# Binder design against a death-on-curing family toxin

The target is a type II toxin-antitoxin system toxin of the death-on-curing family, from Actinomycetes.

Target sequence: MTFRYLDLADLLIIAEAVLEMPAEKLAYSCRLALAESAAHAPAASYDGVDFYPDLPTKAAVLCIHLAKNHPFPDGNKRVAFLSMIELMERSGYRWTPPPGDEDGEISAQIILDVAAGPVTDHVIAGLAHWIRERVGIRG

The starting design is a 94-residue helical minibinder: NYEKKKEAVLVFIAIILIEAKKTDKVTEEQYEELYDKLIDILKDLDDDDDDDDDAIDALDKAYKLGKDFYIKYGLDNEDELEDIYEEALKEINQ

Co-folded model of the target and the binder:
Amino acid sequence: MTFRYLDLADLLIIAEAVLEMPAEKLAYSCRLALAESAAHAPAASYDGVDFYPDLPTKAAVLCIHLAKNHPFPDGNKRVAFLSMIELMERSGYRWTPPPGDEDGEISAQIILDVAAGPVTDHVIAGLAHWIRERVGIRG
Amino acid sequence: NYEKKKEAVLVFIAIILIEAKKTDKVTEEQYEELYDKLIDILKDLDDDDDDDDDAIDALDKAYKLGKDFYIKYGLDNEDELEDIYEEALKEINQ
């Protein structure tokens, strides 16, 4: 199975929507190495075996690394959240917001709480579980 | 100087990839081919050989590949590409 990972350009285009600034201008102010590192984190493997074998876990890893690496001048938590959703949606799932989260405040707080602590298997699994509860197969 | 050149080339490449992803003139397969070639050229840049001729050659190859791709698919004209690279060098020096 081939996963449809986000790349650096995907992240910059998402950041454009979040910051309302052209992605081409953000490329000058973005810490590109940190953005690239976050984009590749879901694909991490050892001896040919993926560290993160399932898609919701990969999406959680992407979100956590973006929120913690802080590659953009602003909006990193929102970029992390939207990138997580985009990975799920480009892979054939439909995201359903938490009830009452039309403005994204509930989701933003969850990402902020996850980003504030150490990155552990427990934290990754918890966020992956939350993602799994929010997605369904696109009909 | 090398670090500034590296950063300018990486910004230039990022802009090329953004434009290639936004346009309707490039298929997903053509984009992925470009991306894979760029990664292959650039994957060894952070070896212990900073400032050596091989690292500079890799940056030059990546620049040329991005430039040739941009022109080939009509994303913009060659003069505007040189402006993008020169502006990247200028912004980094600020």

The target's site is mostly helical. It combines a nonpolar surface (Leu8, Ala9, Leu12, Ile13, Ala23, Ala27, Tyr28, Leu32, Ala33) with acidic residues (Asp7, Asp10, Glu16, Glu24, Glu36), alongside Arg4, His40 and Arg90. The binder lays helix 1 across it, flanked by helices 2 and 4.

All structures and binding effects here are computed, and none is measured. Each step mutates the parent, meaning the best design so far, and is compared with it. Mutations always refer to the binder.

## 1. V11H/A14M/I15W/A88L

Given V11H/A14M/I15W/A88L, the variant is expected to fall far short of the parent in binding. On helix 1, His11 hydrogen-bonds to the backbone of target Ala27, Met14 shifts from target Leu32 to Leu8 and Ala9, and Trp15 loses target Tyr28. Leu88 stays peripheral. The enlarged helix face may fit poorly, though no single mutation can be blamed. The parent stays.

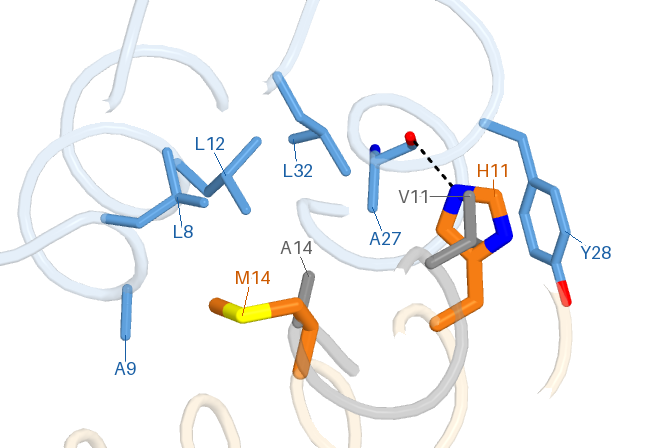
V11H and A14M near target Ala27, Tyr28 and Leu32, with old side chains gray, new ones orange and target residues blue. The close-ups each come from a single predicted structure, whose polar contacts are dashed; a bond that most other predictions lack is treated as absent in the text.

## 2. V11Y/I15Y/K21Y/Y35L

The V11Y/I15Y/K21Y/Y35L variant's affinity is estimated to be far lower than the parent's. It cannot be placed reliably, so its contacts are unknown. Tyrosine at 21 cannot supply the lysine's salt bridges to target Asp7 and Asp10, and the rings at 11 and 15 may crowd target Tyr28. The variant is dropped.

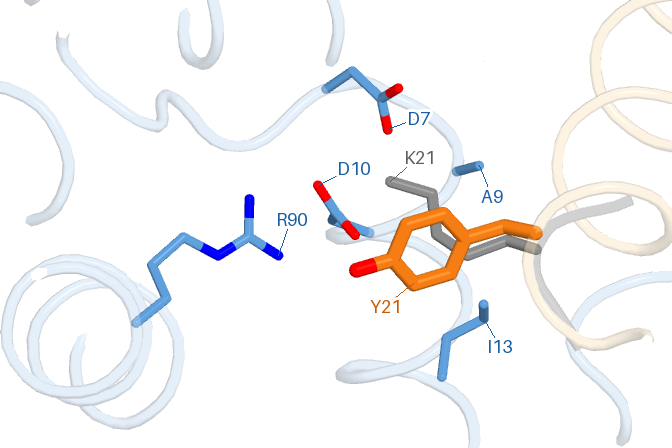
K21Y laid onto the parent's pose, near target Asp7, Asp10 and Ile13.

## 3. I15V/K21E/E28N/E87R

I15V/K21E/E28N/E87R is predicted to render the binder much less potent at binding. Glu21 replaces the salt bridges to target Asp7 and Asp10 with a negative charge beside Asp10. Asn28, on helix 2, gives up the bridge to target Arg4, and Val15 loses target Tyr28, which position 87 still touches. Poorer charge pairing is a plausible cause, and the parent stays.

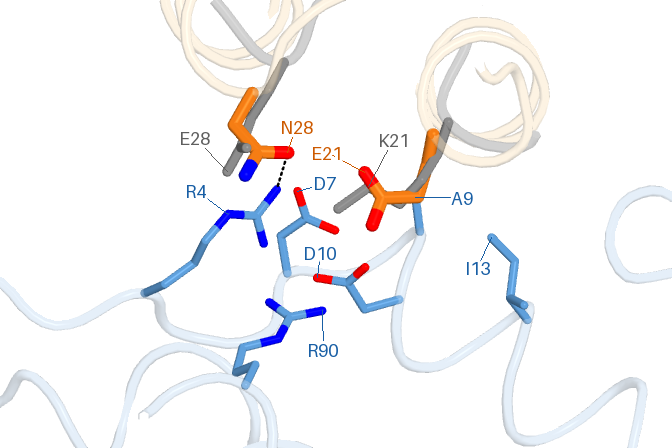
K21E and E28N with target Arg4, Asp7 and Asp10.

## 4. I15F/K21N/E87W/A88L

If the binder undergoes I15F/K21N/E87W/A88L, its complex is predicted to form far less readily. No dependable binding mode emerges. Neutral Asn21 cannot pair charges with the target's aspartates, while the other mutations all add bulk around target Tyr28. Either could hurt, and none is kept.

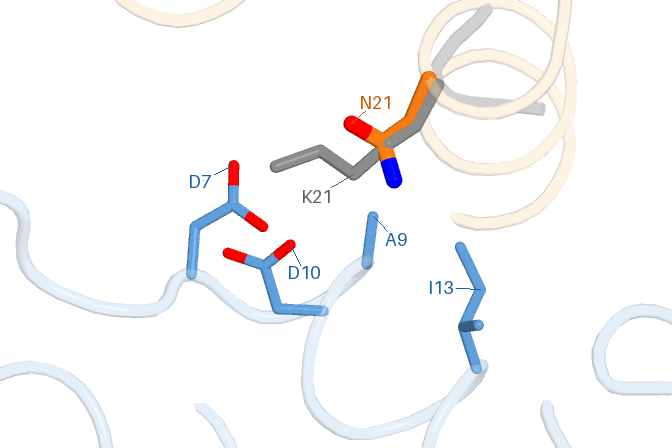
K21N laid onto the parent's pose, beside target Asp7 and Asp10.

## 5. V11I

Given V11I, the variant is expected to roughly equal the parent in binding. Isoleucine keeps valine's contacts with target Ala27 and Tyr28 and also reaches Leu32. The extra carbon apparently fits without adding much, so the parent stays.

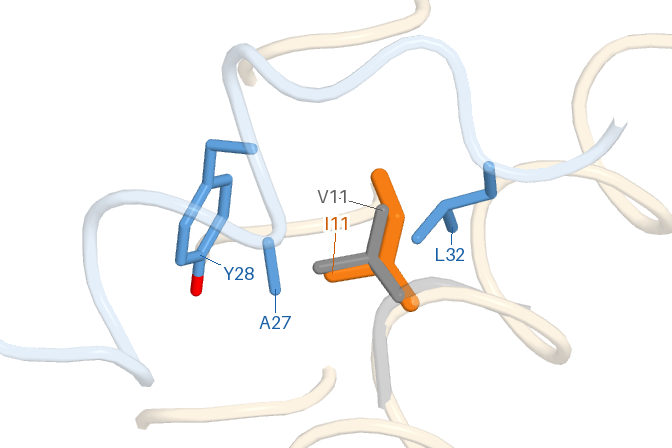
V11I with target Ala27, Tyr28 and Leu32.

## 6. I18Y/K22R/E28D/A88P

The I18Y/K22R/E28D/A88P variant's affinity is estimated to be lower than the parent's. Tyr18 gains a hydrogen bond to target Glu16 but leaves Ala9 and Glu24. Arg22 keeps its charge yet loses the salt bridges to target Glu16 and Glu24, and Asp28 disengages from target Arg4. Pro88 meets target Tyr28 but may strain helix 4. The losses seem to outweigh the gains, and the variant is dropped.

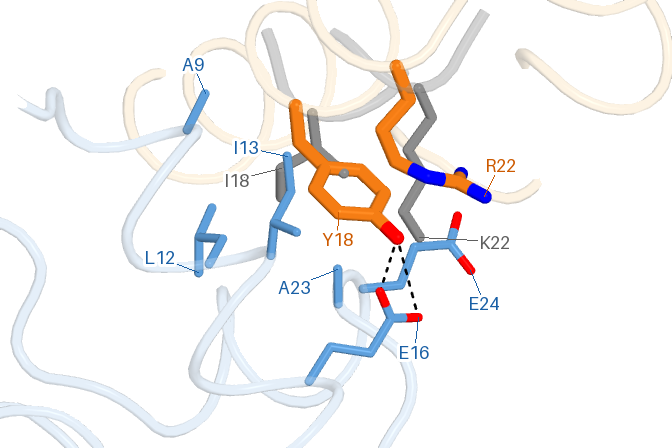
I18Y and K22R near target Ile13, Glu16 and Glu24.

## 7. L10Y/V11L/K22N/Y31H

L10Y/V11L/K22N/Y31H is predicted to make the binder far less potent at binding, and its position on the target is uncertain. Asn22 removes the charge that paired with target Glu16 and Glu24, His31 replaces a tyrosine hydrogen-bonded to target Asp7, and positions 10 and 11 grow beside the nonpolar surface. Their effects cannot be separated. The parent stays.

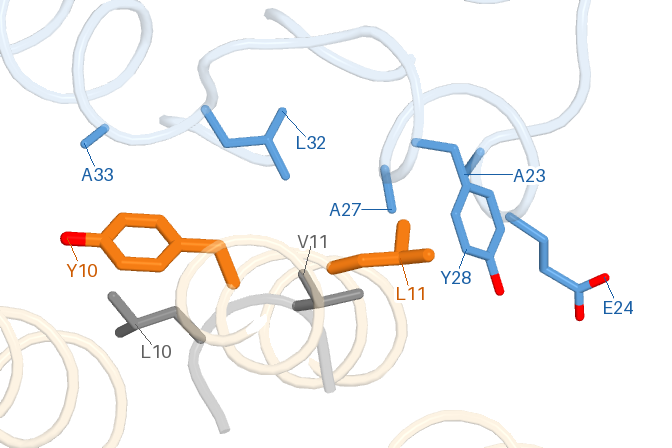
V11L and L10Y near target Ala27, Tyr28, Leu32 and Ala33.

## 8. E19M

If the binder undergoes E19M, its complex is predicted to form more readily. Glu19, on helix 1, sat against target Glu24, placing two negative charges together. Methionine only grazes that residue, so the gain probably comes from relieving repulsion. Binder Leu10 and Val11 also settle against target Leu32, although binder Tyr35 loses its hydrogen bond to target Glu36. This variant becomes the parent.

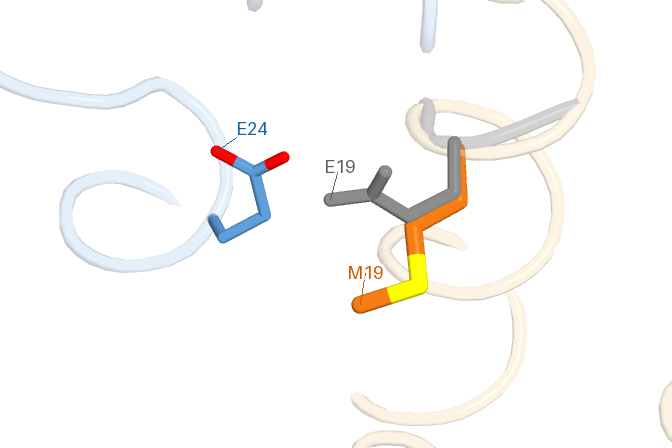
E19M beside target Glu24.

## 9. V11L

Given V11L, the variant is expected to match the parent in binding. Leucine touches target Ala27, Tyr28 and Leu32, as valine now does, while binder Ile15 slips off Ala27. Position 11 appears indifferent among these branched aliphatic residues. The parent stays.

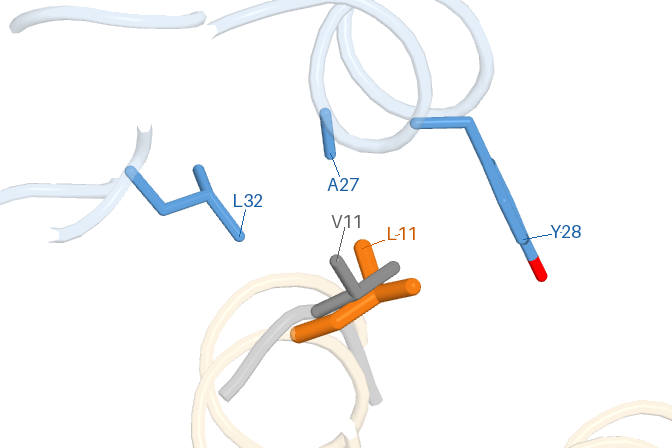
V11L with target Ala27, Tyr28 and Leu32.

## 10. E7F/I18L/K21V/Y31L

The E7F/I18L/K21V/Y31L variant's affinity is estimated to be far below the parent's, with no trustworthy placement. Phe7 lies at the interface's edge, and Leu18 reshapes a contact with target Ala9 and Leu12. Val21 and Leu31 remove polar partners of target Asp7, which may leave its carboxylate poorly satisfied. The variant is dropped.

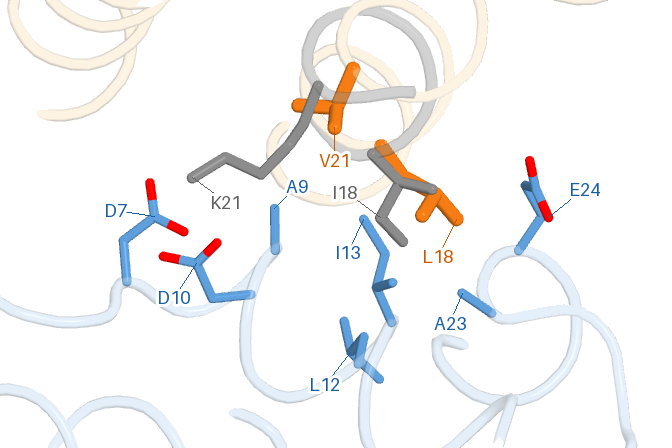
I18L and K21V laid onto the parent's pose, near target Asp7, Asp10 and Leu12.

## 11. L10F/V11I/I39F/L59N

L10F/V11I/I39F/L59N is predicted to render the binder more potent at binding. Where Leu10 met only target Leu32, Phe10 spans Leu8, Leu32 and Ala33. Phe39, on helix 2, rests against target Glu36, and binder Tyr35 gains hydrogen bonds to target Glu36 and His40. Ile11 keeps valine's contacts, while Asn59, on helix 3, stays clear of the target. Broader coverage by the rings is a plausible explanation, but no mutation is isolated here. All four pass into the new parent.

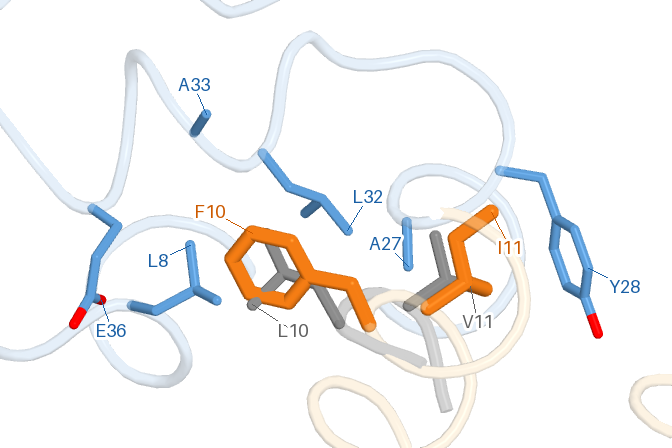
L10F and V11I with target Leu8, Tyr28, Leu32 and Ala33.

## 12. F10G

If the binder undergoes F10G, its complex is predicted to form less readily. Glycine loses target Leu8 and Ala33 and hardly reaches Leu32, which binder Ala14 also leaves. This suggests that nonpolar bulk matters here, though glycine may also loosen the helix. Phe10 stays.

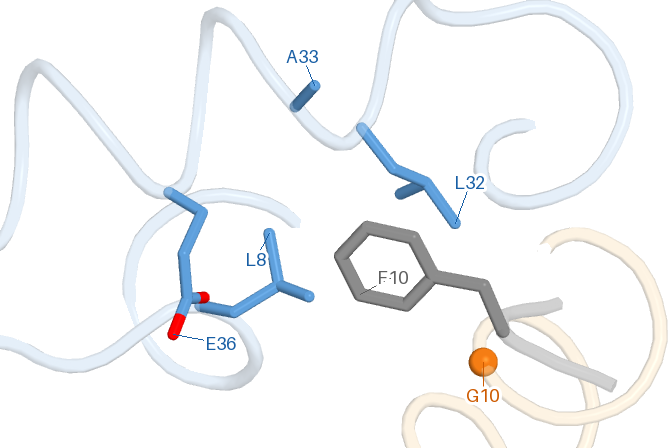
F10G near target Leu8, Leu32 and Ala33.

## 13. I15V/L17F/K21E/I84E

Given I15V/L17F/K21E/I84E, the variant is expected to bind far more weakly than the parent, and it finds no convincing position. Glu21 again reverses the charge facing target Asp7 and Asp10, a likely liability. Val15 trims a contact with target Ala27 and Tyr28, while positions 17 and 84 were marginal to the interface. None is kept.

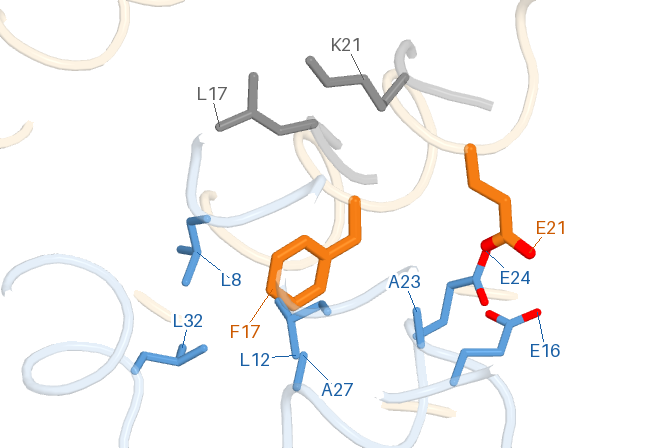
K21E and L17F laid onto the parent's pose, with target Leu8, Leu12 and Glu16 among the residues drawn.

## 14. K21Y/K22D/E28Q/E87M

The K21Y/K22D/E28Q/E87M variant's affinity is estimated to be much lower than the parent's. Its binding mode is unresolved, but the mutations remove every charge that formed a salt bridge in the parent, and Asp22 would face target Glu16 and Glu24. That seems likelier to matter than Met87 at the rim. The parent stays.

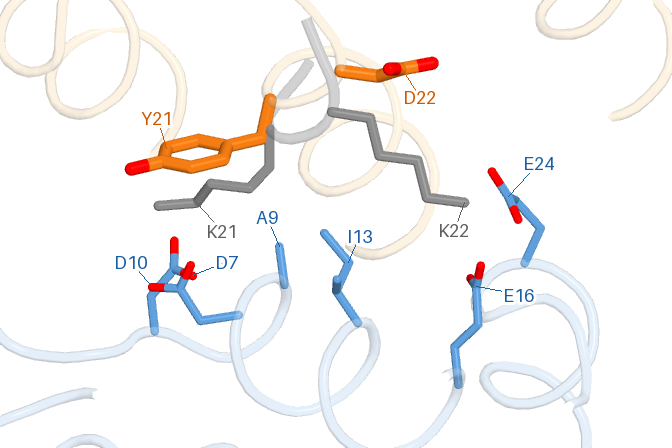
K21Y and K22D laid onto the parent's pose, near target Asp7, Asp10, Glu16 and Glu24.

## 15. Y35Q

Y35Q is predicted to leave the binder about equally potent at binding. Tyr35 leans against target Asp7 and hydrogen-bonds to Glu36 and His40, whereas glutamine hydrogen-bonds to Asp7 instead. This helix 2 position apparently accepts different polar arrangements. The parent stays.

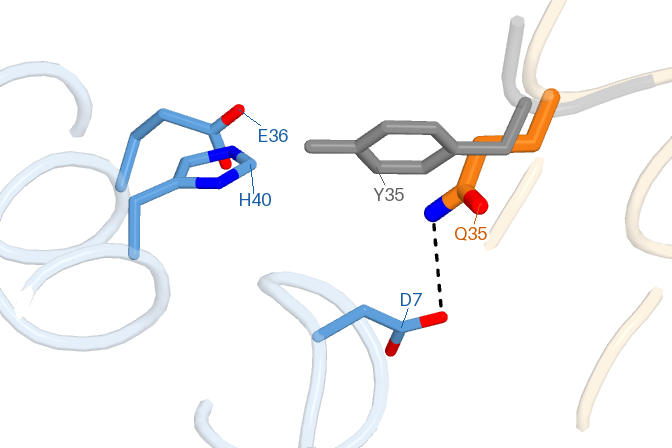
Y35Q with target Asp7, Glu36 and His40.

## 16. E7D/E28D/Y31F/E87L

If the binder undergoes E7D/E28D/Y31F/E87L, its complex is predicted to form about as readily. Asp28 keeps the salt bridge to target Arg4 this time, so its shorter reach alone does not explain step 6. Phe31 still lies against target Asp7, suggesting that the lost hydroxyl is dispensable. Positions 7 and 87 remain peripheral. The parent stays.

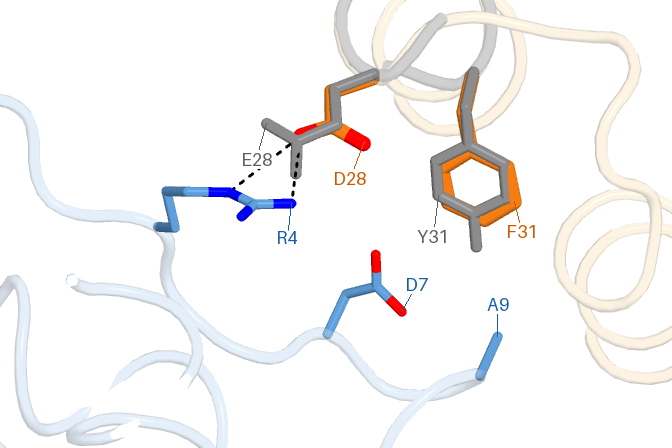
Y31F and E28D with target Arg4, Asp7 and Ala9.

## 17. I18V

Given I18V, the variant is expected to bind about as well as the parent. Valine keeps target Ala9, Leu12 and Ala23 and trades Glu24 for Ile13. Binder Lys22 loses its bridge to target Glu24, and binder Ile15 leaves target Tyr28, so neither contact looks essential. The parent stays.

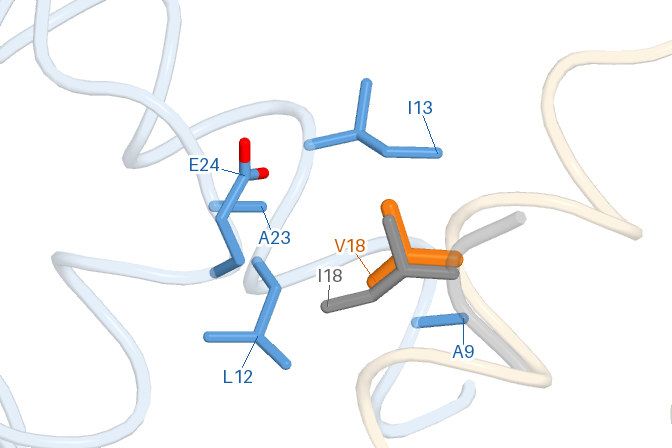
I18V among target Ala9, Leu12, Ile13, Ala23 and Glu24.

## 18. A14L/K21I/K22N/I84K

The A14L/K21I/K22N/I84K variant's affinity is estimated to be far lower than the parent's, and no reliable complex is modelled. Both lysines facing the target's acidic residues are lost, which probably contributes. Leu14 may also crowd target Leu32, while Lys84 sits at the margin near target Tyr28. The variant is dropped.

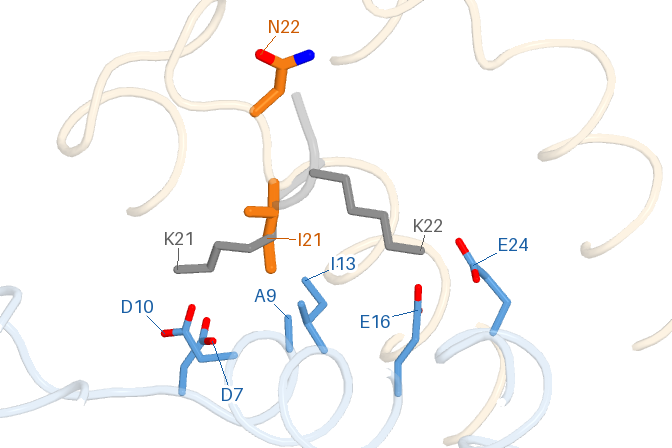
K21I and K22N laid onto the parent's pose, near target Asp7, Asp10, Glu16 and Glu24.

## The resulting design

The best design comes from step 11 and carries L10F/V11I/E19M/I39F/L59N. It is predicted to bind far better than the start, with a confidently modelled interface.

Final sequence: NYEKKKEAVFIFIAIILIMAKKTDKVTEEQYEELYDKLFDILKDLDDDDDDDDDAIDANDKAYKLGKDFYIKYGLDNEDELEDIYEEALKEINQ

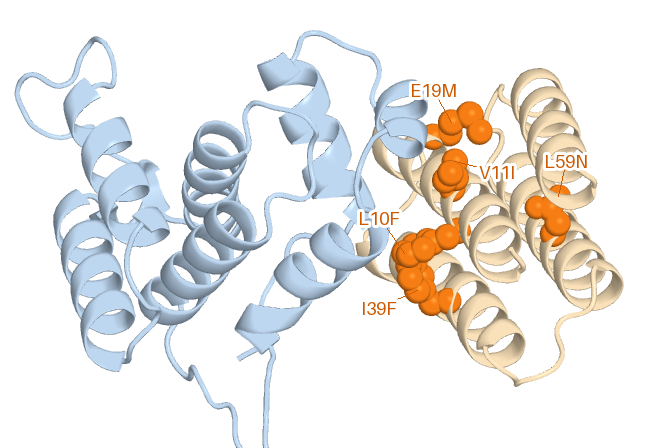
The final complex, with the target pale blue, the binder pale orange and side chains that differ from the start as orange spheres.

## What this target wants

The predictions favor a nonpolar face on binder helix 1: a large residue such as phenylalanine at 10 against target Leu8, Leu32 and Ala33, valine, isoleucine or leucine at 11, and isoleucine or valine at 18. Ala14 and Ile15 are best retained, although their replacements appear only alongside other mutations.

They also favor complementary charges. Binder Lys21 pairs with target Asp7 and Asp10, Lys22 with target Glu16 and Glu24, and an acid at 28 with target Arg4. Every variant lacking Lys21 is predicted to bind far worse, though it is never mutated alone. Neutral methionine is preferred to glutamate at 19, beside target Glu24. Binder Glu80 also lies near Glu24 in the final model, and changing it is untested.

Helix 2 looks more permissive, accepting tyrosine or phenylalanine at 31 and tyrosine or glutamine at 35, with Phe39 resting against target Glu36. The predictions argue against losing the lysines, placing acids opposite the target's acids, stripping the side chain from position 10, or enlarging positions 11, 14 and 15 together.